The target is excinuclease ABC subunit A, possibly just one domain of it: MIASYKDEDTERFAMGVRVRRFVPFERVALRKIRQLQVCASLDDLRVPPGNRLEALKGDRAGQYSISVNERYRVCFEWRQEMAWNVEIVDYHK

The starting design is an 88-residue minibinder: MSLKELLESKKEEISKLIKEPSDENMERLMEIIDEILNEIDKRKDESKDAKDFFKFIAKAAAKYKGDKKKQKLLASHAKIELEELEEQ

This is the structural model for those sequences.
């Protein structure tokens, strides 16, 4: 279940609007958003294993991420069995 | 290997995994789903074969006798993919 989005691009994308900067990976990104929408618990997101569910550290402590590709992740906070402040983030190293 | 050949091979493995419910077998099943999704995404394949595969997964989820939470999780993955494939 998704309770809120961090930015307008992610929110519009989740509603089915095509977002230009997400186009190259939109099929995978939408799949990940749909998984967040339907999951009942944080542990549900450990599958499939390609999600690479991770608790984030540093400036993003208190957040989790699931992978879209080598560069992009879906980041969110998890509380009350819901995802909050959902954001598709350019998370390159 | 063709996508059709890959899918038929995985259906056989999935059928065996569903008949023997365990946490290990569910993990393997989800790995198979992940592998298939990666192949479909790479090939940008929206064929009837991909739709038929996820219809098979939905039926397999209905037959799963293990943990109800895992049954629902498997069913939800199939539903997501069928809805996306039918939108295309």
């Amino acid at each position: 279940m998704i309770a809120s989005y961090k930015d307008e691009d992610t929110e519009r994308f989740a509603m089915g609007v095509r977002v230009r900067r997400f186009v190259p990976f939109e099929r995978v990104a939408l799949r990940k958003i749909r998984q967040l929408q339907v999951c009942a618990s944080l542990d549900d997101l450990r599958v499939p294993p390609g999600n690479r569910l991770e608790a984030l550290k540093g400036d993003r402590a208190g957040q989790y991420s699931i992978s879209v590709n080598e560069r992009y992740r879906v980041c969110f906070e998890w509380r009350q069995e819901m995802a909050w402040n959902v954001e598709i983030v350019d998370y390159h190293k | 290997m063709s996508l059709k050949e890959l899918l038929e091979s995985k259906k056989e493995e999935i059928s065996k995994l569903i008949k023997e419910p365990s946490d290990e077998n569910m993990e393997r099943l989800m790995e198979i789903i992940d592998e298939i999704l990666n192949e479909i995404d790479k090939r940008k394949d929206e064929s009837k074969d991909a739709k038929d595969f996820f219809k098979f997964i939905a039926k397999a989820a209905a037959k799963y006798k293990g943990d109800k939470k895992k049954q629902k999780l498997l069913a939800s993955h199939a539903k997501i993919e069928l809805e996306e494939l039918e939108e295309q």

The site on the target has a positively charged helical stretch carrying Arg27, Arg31, Lys32 and Arg34, followed by Gln35 and Val38. Beyond it lie Ser41, Asp44 and a nonpolar patch of Val47, Pro48 and Pro49. The binder faces this surface with its second and fourth helices.

Nothing here is measured in a lab: every structure is predicted, and every effect is judged from the computed interface. Each candidate is compared with the parent, the best design up to that point. Mutations are always in the binder.

## Candidate 1: position 31

Q: Glu31, on the binder's second helix, rests against the target's Pro49. After mutating glutamate 31 to isoleucine, does predicted binding go down?

A: No, it goes up, and this becomes the parent. Ile31 only grazes Pro49, while the binder's Asp34 gains contact with that proline. A nonpolar side chain may suit a proline ring better than a charge does, though the contacts alone don't explain the gain.

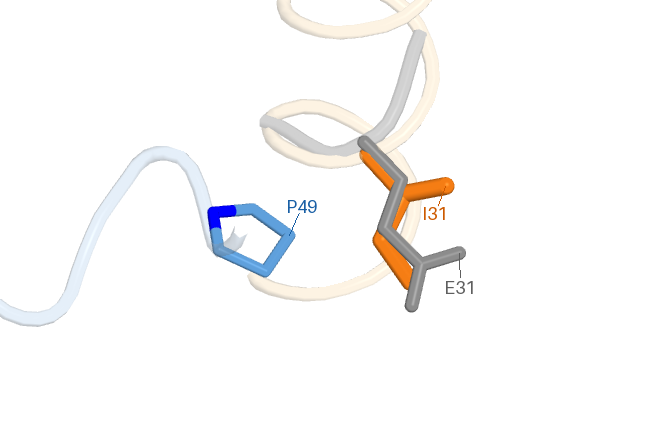
Glutamate 31 to isoleucine beside the target's Pro49, with the old side chain in gray, the new one in orange and the target's residues in blue. These views use one predicted model apiece and draw its polar contacts as dashes; only those that persist from model to model count as bonds in the text.

## Candidate 2: position 37

Q: The binder's Leu37 lies against the target's Arg31. Suppose we change leucine 37 to alanine. Is binding predicted to drop?

A: No, it is predicted to rise sharply, and the mutation is kept. Ala37 hardly reaches Arg31, but the binder's Glu84 now forms a salt bridge with that arginine and leans on the target's Arg27. Elsewhere, the binder's Asp34 loses Pro49 and its hydrogen bond to the Gly50 backbone, and its Leu73 loses Val47. The smaller side chain probably makes room for a better charge pairing, which outweighs those losses.

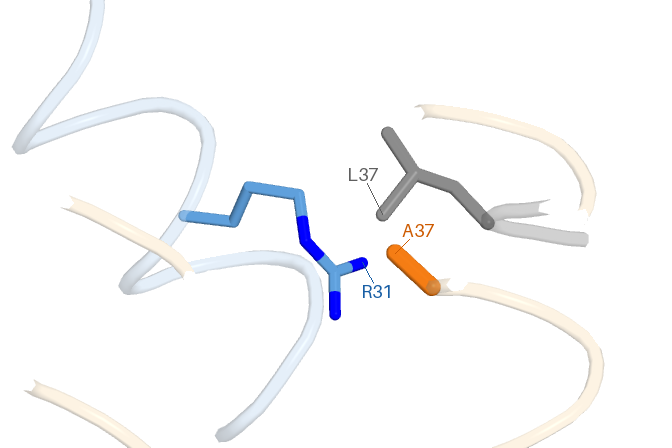
Leucine 37 to alanine, with the target's Arg31.

## Candidate 3: positions 27 and 34

Q: The binder's Glu27 brushes the target's Pro49, and its Asp34 sits against Pro48. Is it true that glutamate 27 to leucine, together with aspartate 34 to lysine, leaves binding unaffected?

A: No, predicted binding drops, so the parent stays. The binder adopts a different pose. Leu27 meets the target's Gln80 and Trp84, while Lys34 touches Met1, Ala40 and Glu81, hydrogen bonding to the backbones of the last two. Reversing a charge near an arginine-rich site could disfavor the original pose, but the two mutations can't be separated here.

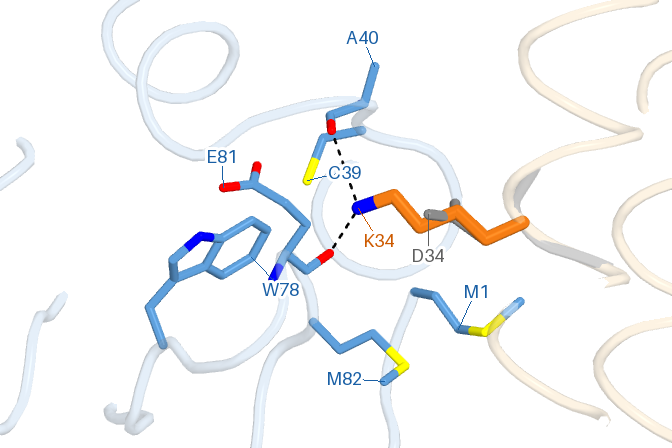
Aspartate 34 to lysine, with the old binder laid onto the new pose, near the target's Met1, Ala40 and Glu81.

## Candidate 4: positions 30 and 69

Q: The binder's Met30 contacts the target's Val47, while its Lys69 has no steady partner. With methionine 30 to phenylalanine and lysine 69 to arginine, does it bind any differently from the parent?

A: Yes, more strongly in the prediction, and both mutations carry forward. Phe30 keeps the Val47 contact. Arg69 makes a hydrogen bond to the target's Ser41 and a salt bridge with Asp44, and the binder's Ile80 picks up Val38. An aromatic ring offers valine a broad nonpolar face, and arginine's tip can serve two polar partners at once. Either mutation, or both, could account for the gain.

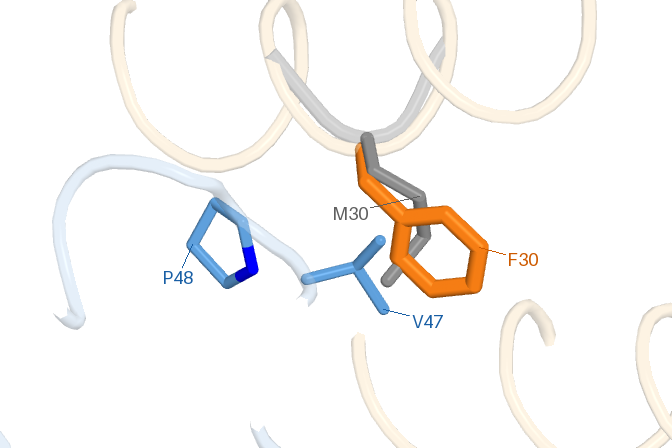
Methionine 30 to phenylalanine, with the target's Val47 and Pro48.

## Candidate 5: position 34

Q: The binder's Asp34 still lies against the target's Pro48. Would ordering aspartate 34 to leucine give me a better binder than I have now?

A: No, a much worse one by prediction. The candidate has no reliable placement on the target, so there are no new contacts to read. Both replacements so far remove a short acidic side chain, which suggests that its size or charge helps hold the pose, even beside a proline.

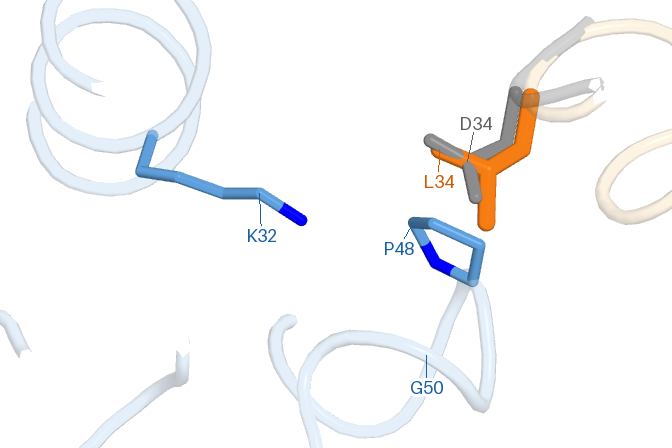
Aspartate 34 to leucine, laid onto the parent's pose, with the target's Lys32, Pro48 and Gly50.

## Candidate 6: position 77

Q: His77, on the binder's fourth helix, sits against the target's Gln35. How does histidine 77 to phenylalanine alter the interaction?

A: The modelled interaction is greatly diminished. Phe77 keeps Gln35 and adds the target's Val38, Val47 and Pro48, so touching more residues is no guarantee of improvement. Histidine's smaller, polar ring may be the better neighbor for a glutamine in this setting.

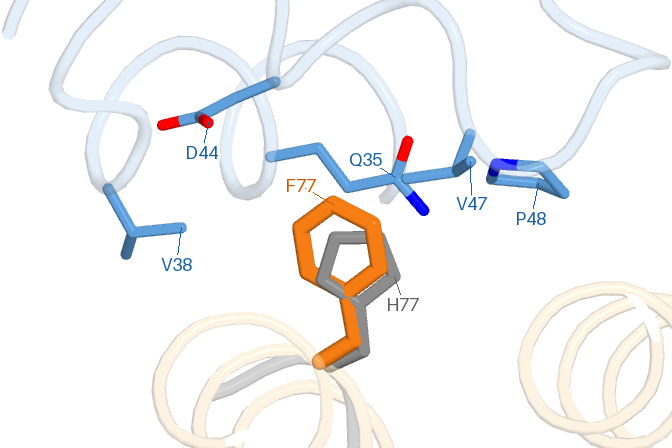
Histidine 77 to phenylalanine, with the target's Gln35, Val38, Asp44, Val47 and Pro48.

## Candidate 7: position 33

Q: The binder's Ile33 makes no lasting contact with the target. After isoleucine 33 to phenylalanine, does predicted binding go down?

A: Yes, a long way. Phe33 has no steady target partner either, and the binder's Ser76 loses its contact with the target's Val38. The bulkier ring may disturb how the binder's own helices fit together, shifting the face they present.

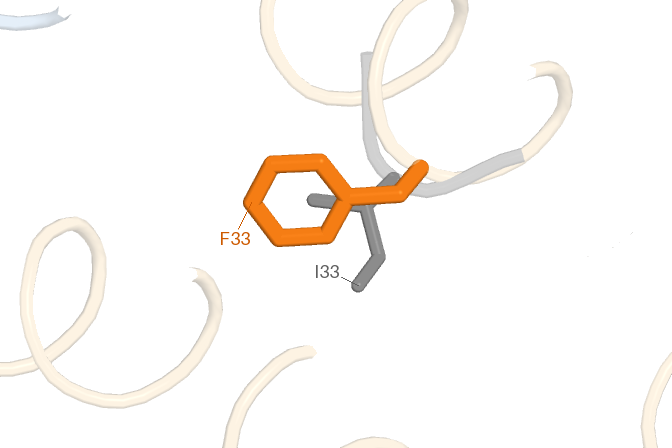
Isoleucine 33 to phenylalanine, with no target residue close enough to be drawn.

## Candidate 8: positions 36 and 77

Q: The binder's Ile36 has no steady target contact, and its His77 meets the target's Gln35. Assume isoleucine 36 to valine and histidine 77 to phenylalanine. Is binding predicted to drop?

A: Yes, it is predicted to drop. Val36 stays out of the interface, and Phe77 touches the target's Gln35, Val38 and Pro48. The loss is milder than with Phe77 alone, so valine may ease the ring's fit indirectly, but the contacts don't show how.

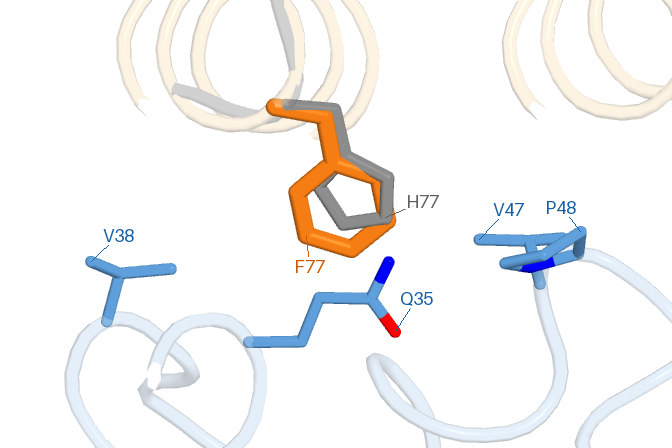
Histidine 77 to phenylalanine in the Val36 candidate, with the target's Gln35, Val38, Val47 and Pro48.

## Candidate 9: position 81

Q: The binder's Glu81 lies along the target's Arg31 and forms a salt bridge with it. Is it true that glutamate 81 to tyrosine leaves binding unaffected?

A: No, computed binding falls. Tyr81 still lies against Arg31, but the salt bridge is gone, and the binder's Asp41 no longer packs against the target's Arg27. This arginine seems to want a countercharge more than an aromatic surface.

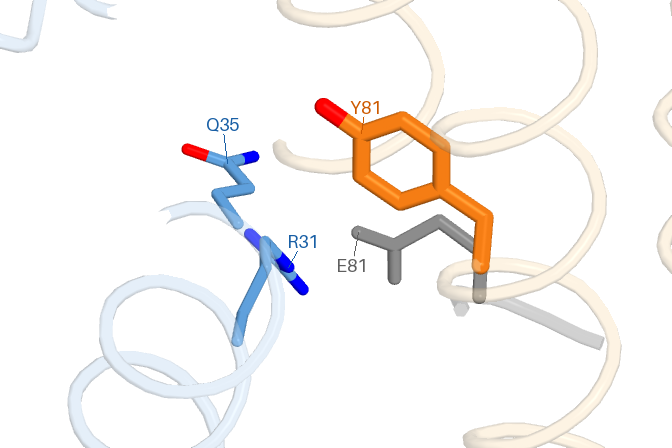
Glutamate 81 to tyrosine, with the target's Arg31 and Gln35.

## Candidate 10: position 73

Q: The binder's Leu73 rests on the target's Asp44. Does leucine 73 to glutamine make it bind any differently from the parent?

A: Yes, it is expected to bind far more weakly, and no dependable pose emerges. Glutamine could in principle hydrogen bond to an aspartate, but leucine's nonpolar bulk, close to the target's Val47, probably matters more.

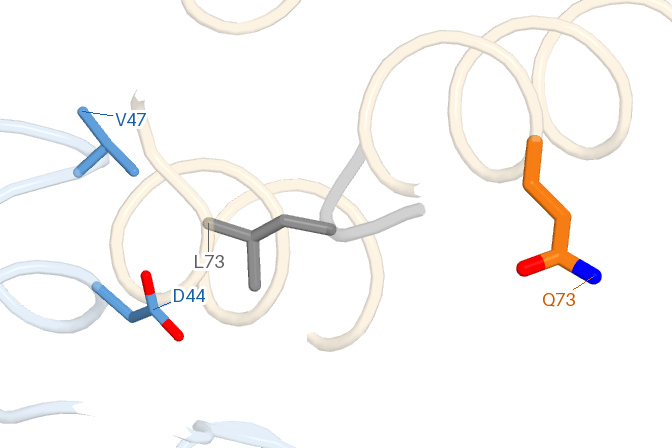
Leucine 73 to glutamine, laid onto the parent's pose, with the target's Asp44 and Val47.

## Candidate 11: position 73 again

Q: Starting again from the binder's Leu73 against the target's Asp44, would ordering leucine 73 to serine give me a better binder?

A: No, the prediction is for a far worse one. Ser73 only skims the target's Val47, and the binder's Ser76 and Ile80 both lose Val38. Two polar replacements of different sizes now fare badly, suggesting that leucine's hydrophobic shape helps seat the fourth helix.

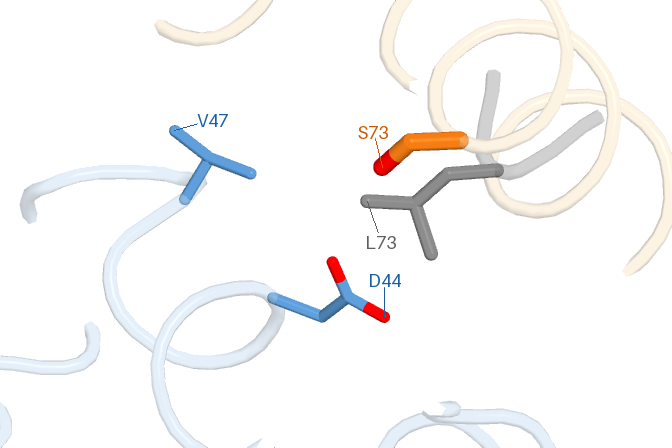
Leucine 73 to serine, with the target's Asp44 and Val47.

## Candidate 12: positions 57 and 77

Q: Ile57, on the binder's third helix, has no steady target partner, while its His77 contacts the target's Gln35. How do isoleucine 57 to leucine and histidine 77 to phenylalanine alter the interaction?

A: The predicted interaction is diminished. Leu57 makes no lasting target contact, and Phe77 again meets Gln35, Val38 and Pro48. The drop is smaller than with Phe77 alone, for reasons the contacts leave unclear.

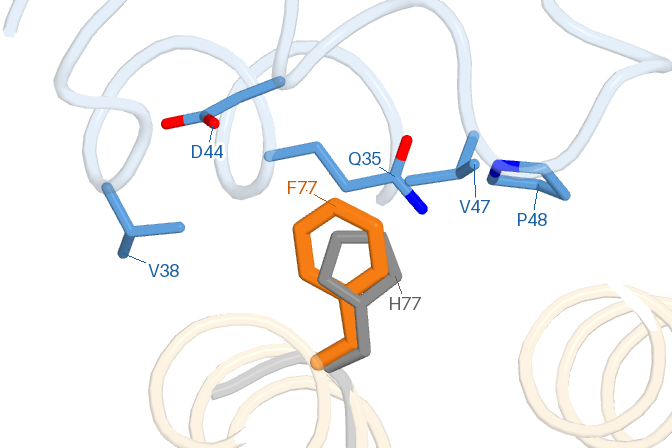
Histidine 77 to phenylalanine in the Leu57 candidate, with the target's Gln35, Val38, Asp44, Val47 and Pro48.

## Candidate 13: position 27

Q: The binder's Glu27 only just reaches the target's Pro49. After glutamate 27 to isoleucine, does predicted binding go down?

A: No, it stays about level, and the parent is retained. Ile27 settles against Pro49, but a contact at the rim apparently adds little. Tolerance of a nonpolar residue here also hints that Lys34 was the more disruptive mutation in candidate 3.

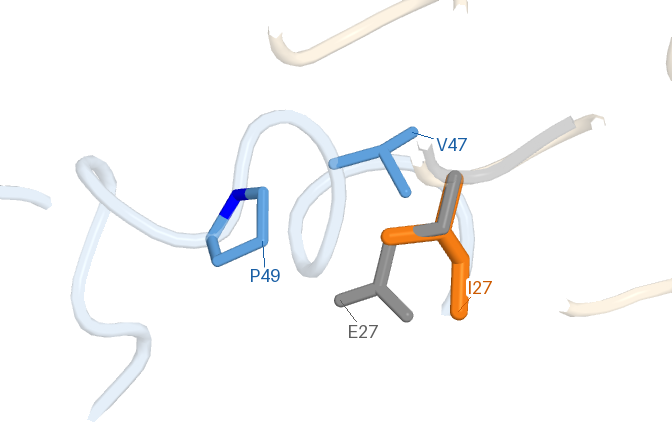
Glutamate 27 to isoleucine, with the target's Val47 and Pro49.

## Candidate 14: positions 31 and 33

Q: In the current parent, Ile31 packs against the target's Pro49 and Ile33 has no steady target contact. Suppose we combine isoleucine 31 to glutamate with isoleucine 33 to phenylalanine. Is binding predicted to drop?

A: Yes, it is predicted to drop steeply. Glu31 loses Pro49, while Phe33 now reaches the target's Pro48. The binder's Asp41 stops packing against Arg27, and its Ser76 loses Val38. Phe33 is very costly by itself, so the effect of restoring glutamate is hard to judge.

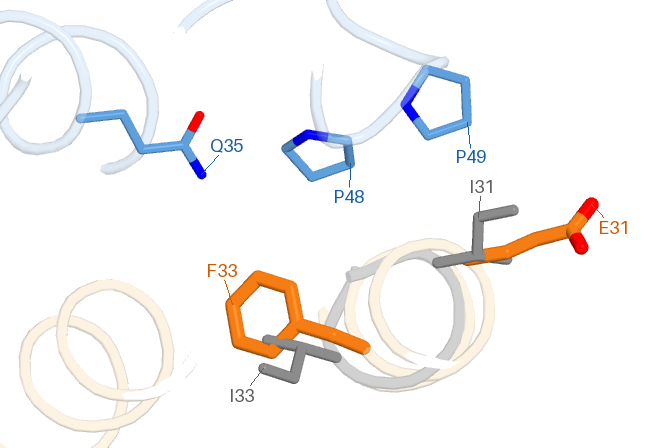
Isoleucine 31 to glutamate and isoleucine 33 to phenylalanine, with the target's Gln35, Pro48 and Pro49.

## Candidate 15: positions 76 and 77

Q: The binder's Ser76 touches the target's Val38, and its His77 touches Gln35. Is it true that serine 76 to lysine plus histidine 77 to phenylalanine leaves binding unaffected?

A: Yes, it is essentially unaffected in the model, so the parent stays. Lys76 keeps Val38, and Phe77 meets Gln35, Val38 and Pro48. Since Phe77 alone is a large loss, lysine appears to compensate, perhaps by laying its long carbon chain against the valine. Lys76 is untested on its own.

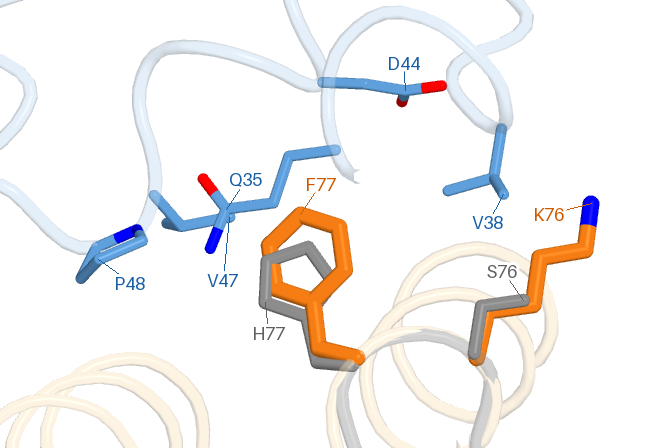
Serine 76 to lysine and histidine 77 to phenylalanine, with the target's Gln35, Val38, Asp44, Val47 and Pro48.

## Candidate 16: position 85

Q: The binder's Leu85 makes glancing contact with the target's Arg27. With leucine 85 to asparagine, does it bind any differently from the parent?

A: Yes, more weakly by prediction. Asn85 forms a hydrogen bond to Arg27, so the contacts don't explain the loss. Asparagine favors helices less than leucine does and might loosen the end of the fourth helix.

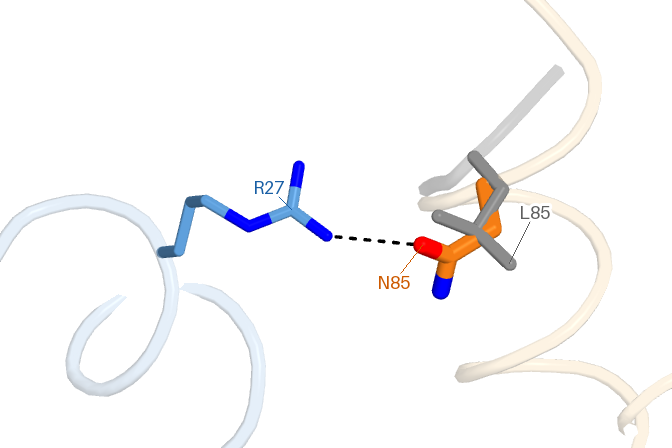
Leucine 85 to asparagine, with the target's Arg27.

## Candidate 17: positions 77 and 84

Q: The binder's His77 contacts the target's Gln35, and its Glu84 forms salt bridges with both Arg27 and Arg31. Would ordering histidine 77 to phenylalanine with glutamate 84 to alanine give me a better binder?

A: No, a much worse one in the computation. Phe77 trades Gln35 for Pro48, and Ala84 has no steady partner. The binder's Ile80 gains Arg31, but both it and Ser76 lose Val38. Removing the salt bridges plausibly hurts, though Phe77 alone also causes a large drop, so the blame can't be divided.

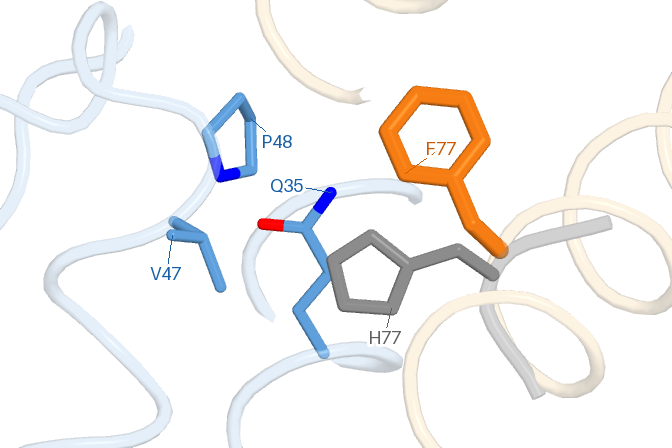
Histidine 77 to phenylalanine in the Ala84 candidate, with the target's Gln35, Val47 and Pro48.

## The best design

Candidate 4 is the best overall. It carries methionine 30 to phenylalanine, glutamate 31 to isoleucine, leucine 37 to alanine and lysine 69 to arginine. Its interface is predicted with confidence, and it is expected to bind far better than the starting design.

Its sequence is: MSLKELLESKKEEISKLIKEPSDENMERLFIIIDEIANEIDKRKDESKDAKDFFKFIAKAAAKYKGDKRKQKLLASHAKIELEELEEQ

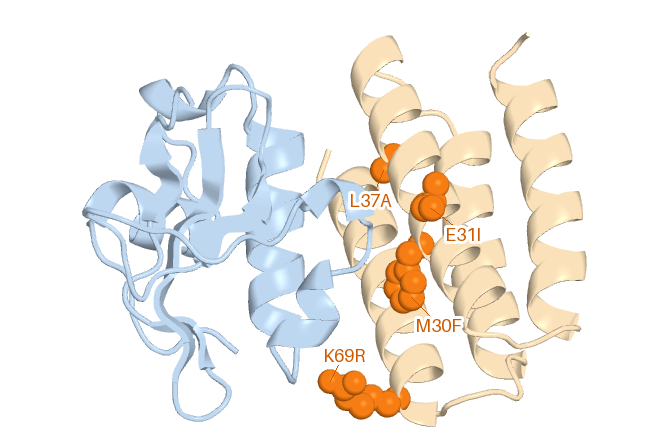
The whole final complex, with the target in pale blue, the binder in pale orange and the side chains that differ from the start as orange spheres.

## What this target wants

The predictions favor acidic side chains around the target's Arg27 and Arg31, supplied by the binder's Asp41, Glu81 and Glu84, with a small residue at position 37 that seems to leave them room. The binder's Gln88 adds a hydrogen bond to Arg27.

At the target's Val47, Pro48 and Pro49, they favor nonpolar residues at binder positions 30 and 31, with aspartate kept at 34. Along the fourth helix, Arg69 pairs with the target's Ser41 and Asp44, Leu73 supplies nonpolar bulk, His77 faces Gln35, and Ser76 and Ile80 cover Val38.

They disfavor polar residues at binder position 73, losing the acid at 34 or 81, phenylalanine at 33 and asparagine at 85. Phenylalanine at 77 only breaks even alongside Lys76. On this surface, matched charges and well-seated helices appear to count for more than extra contacts.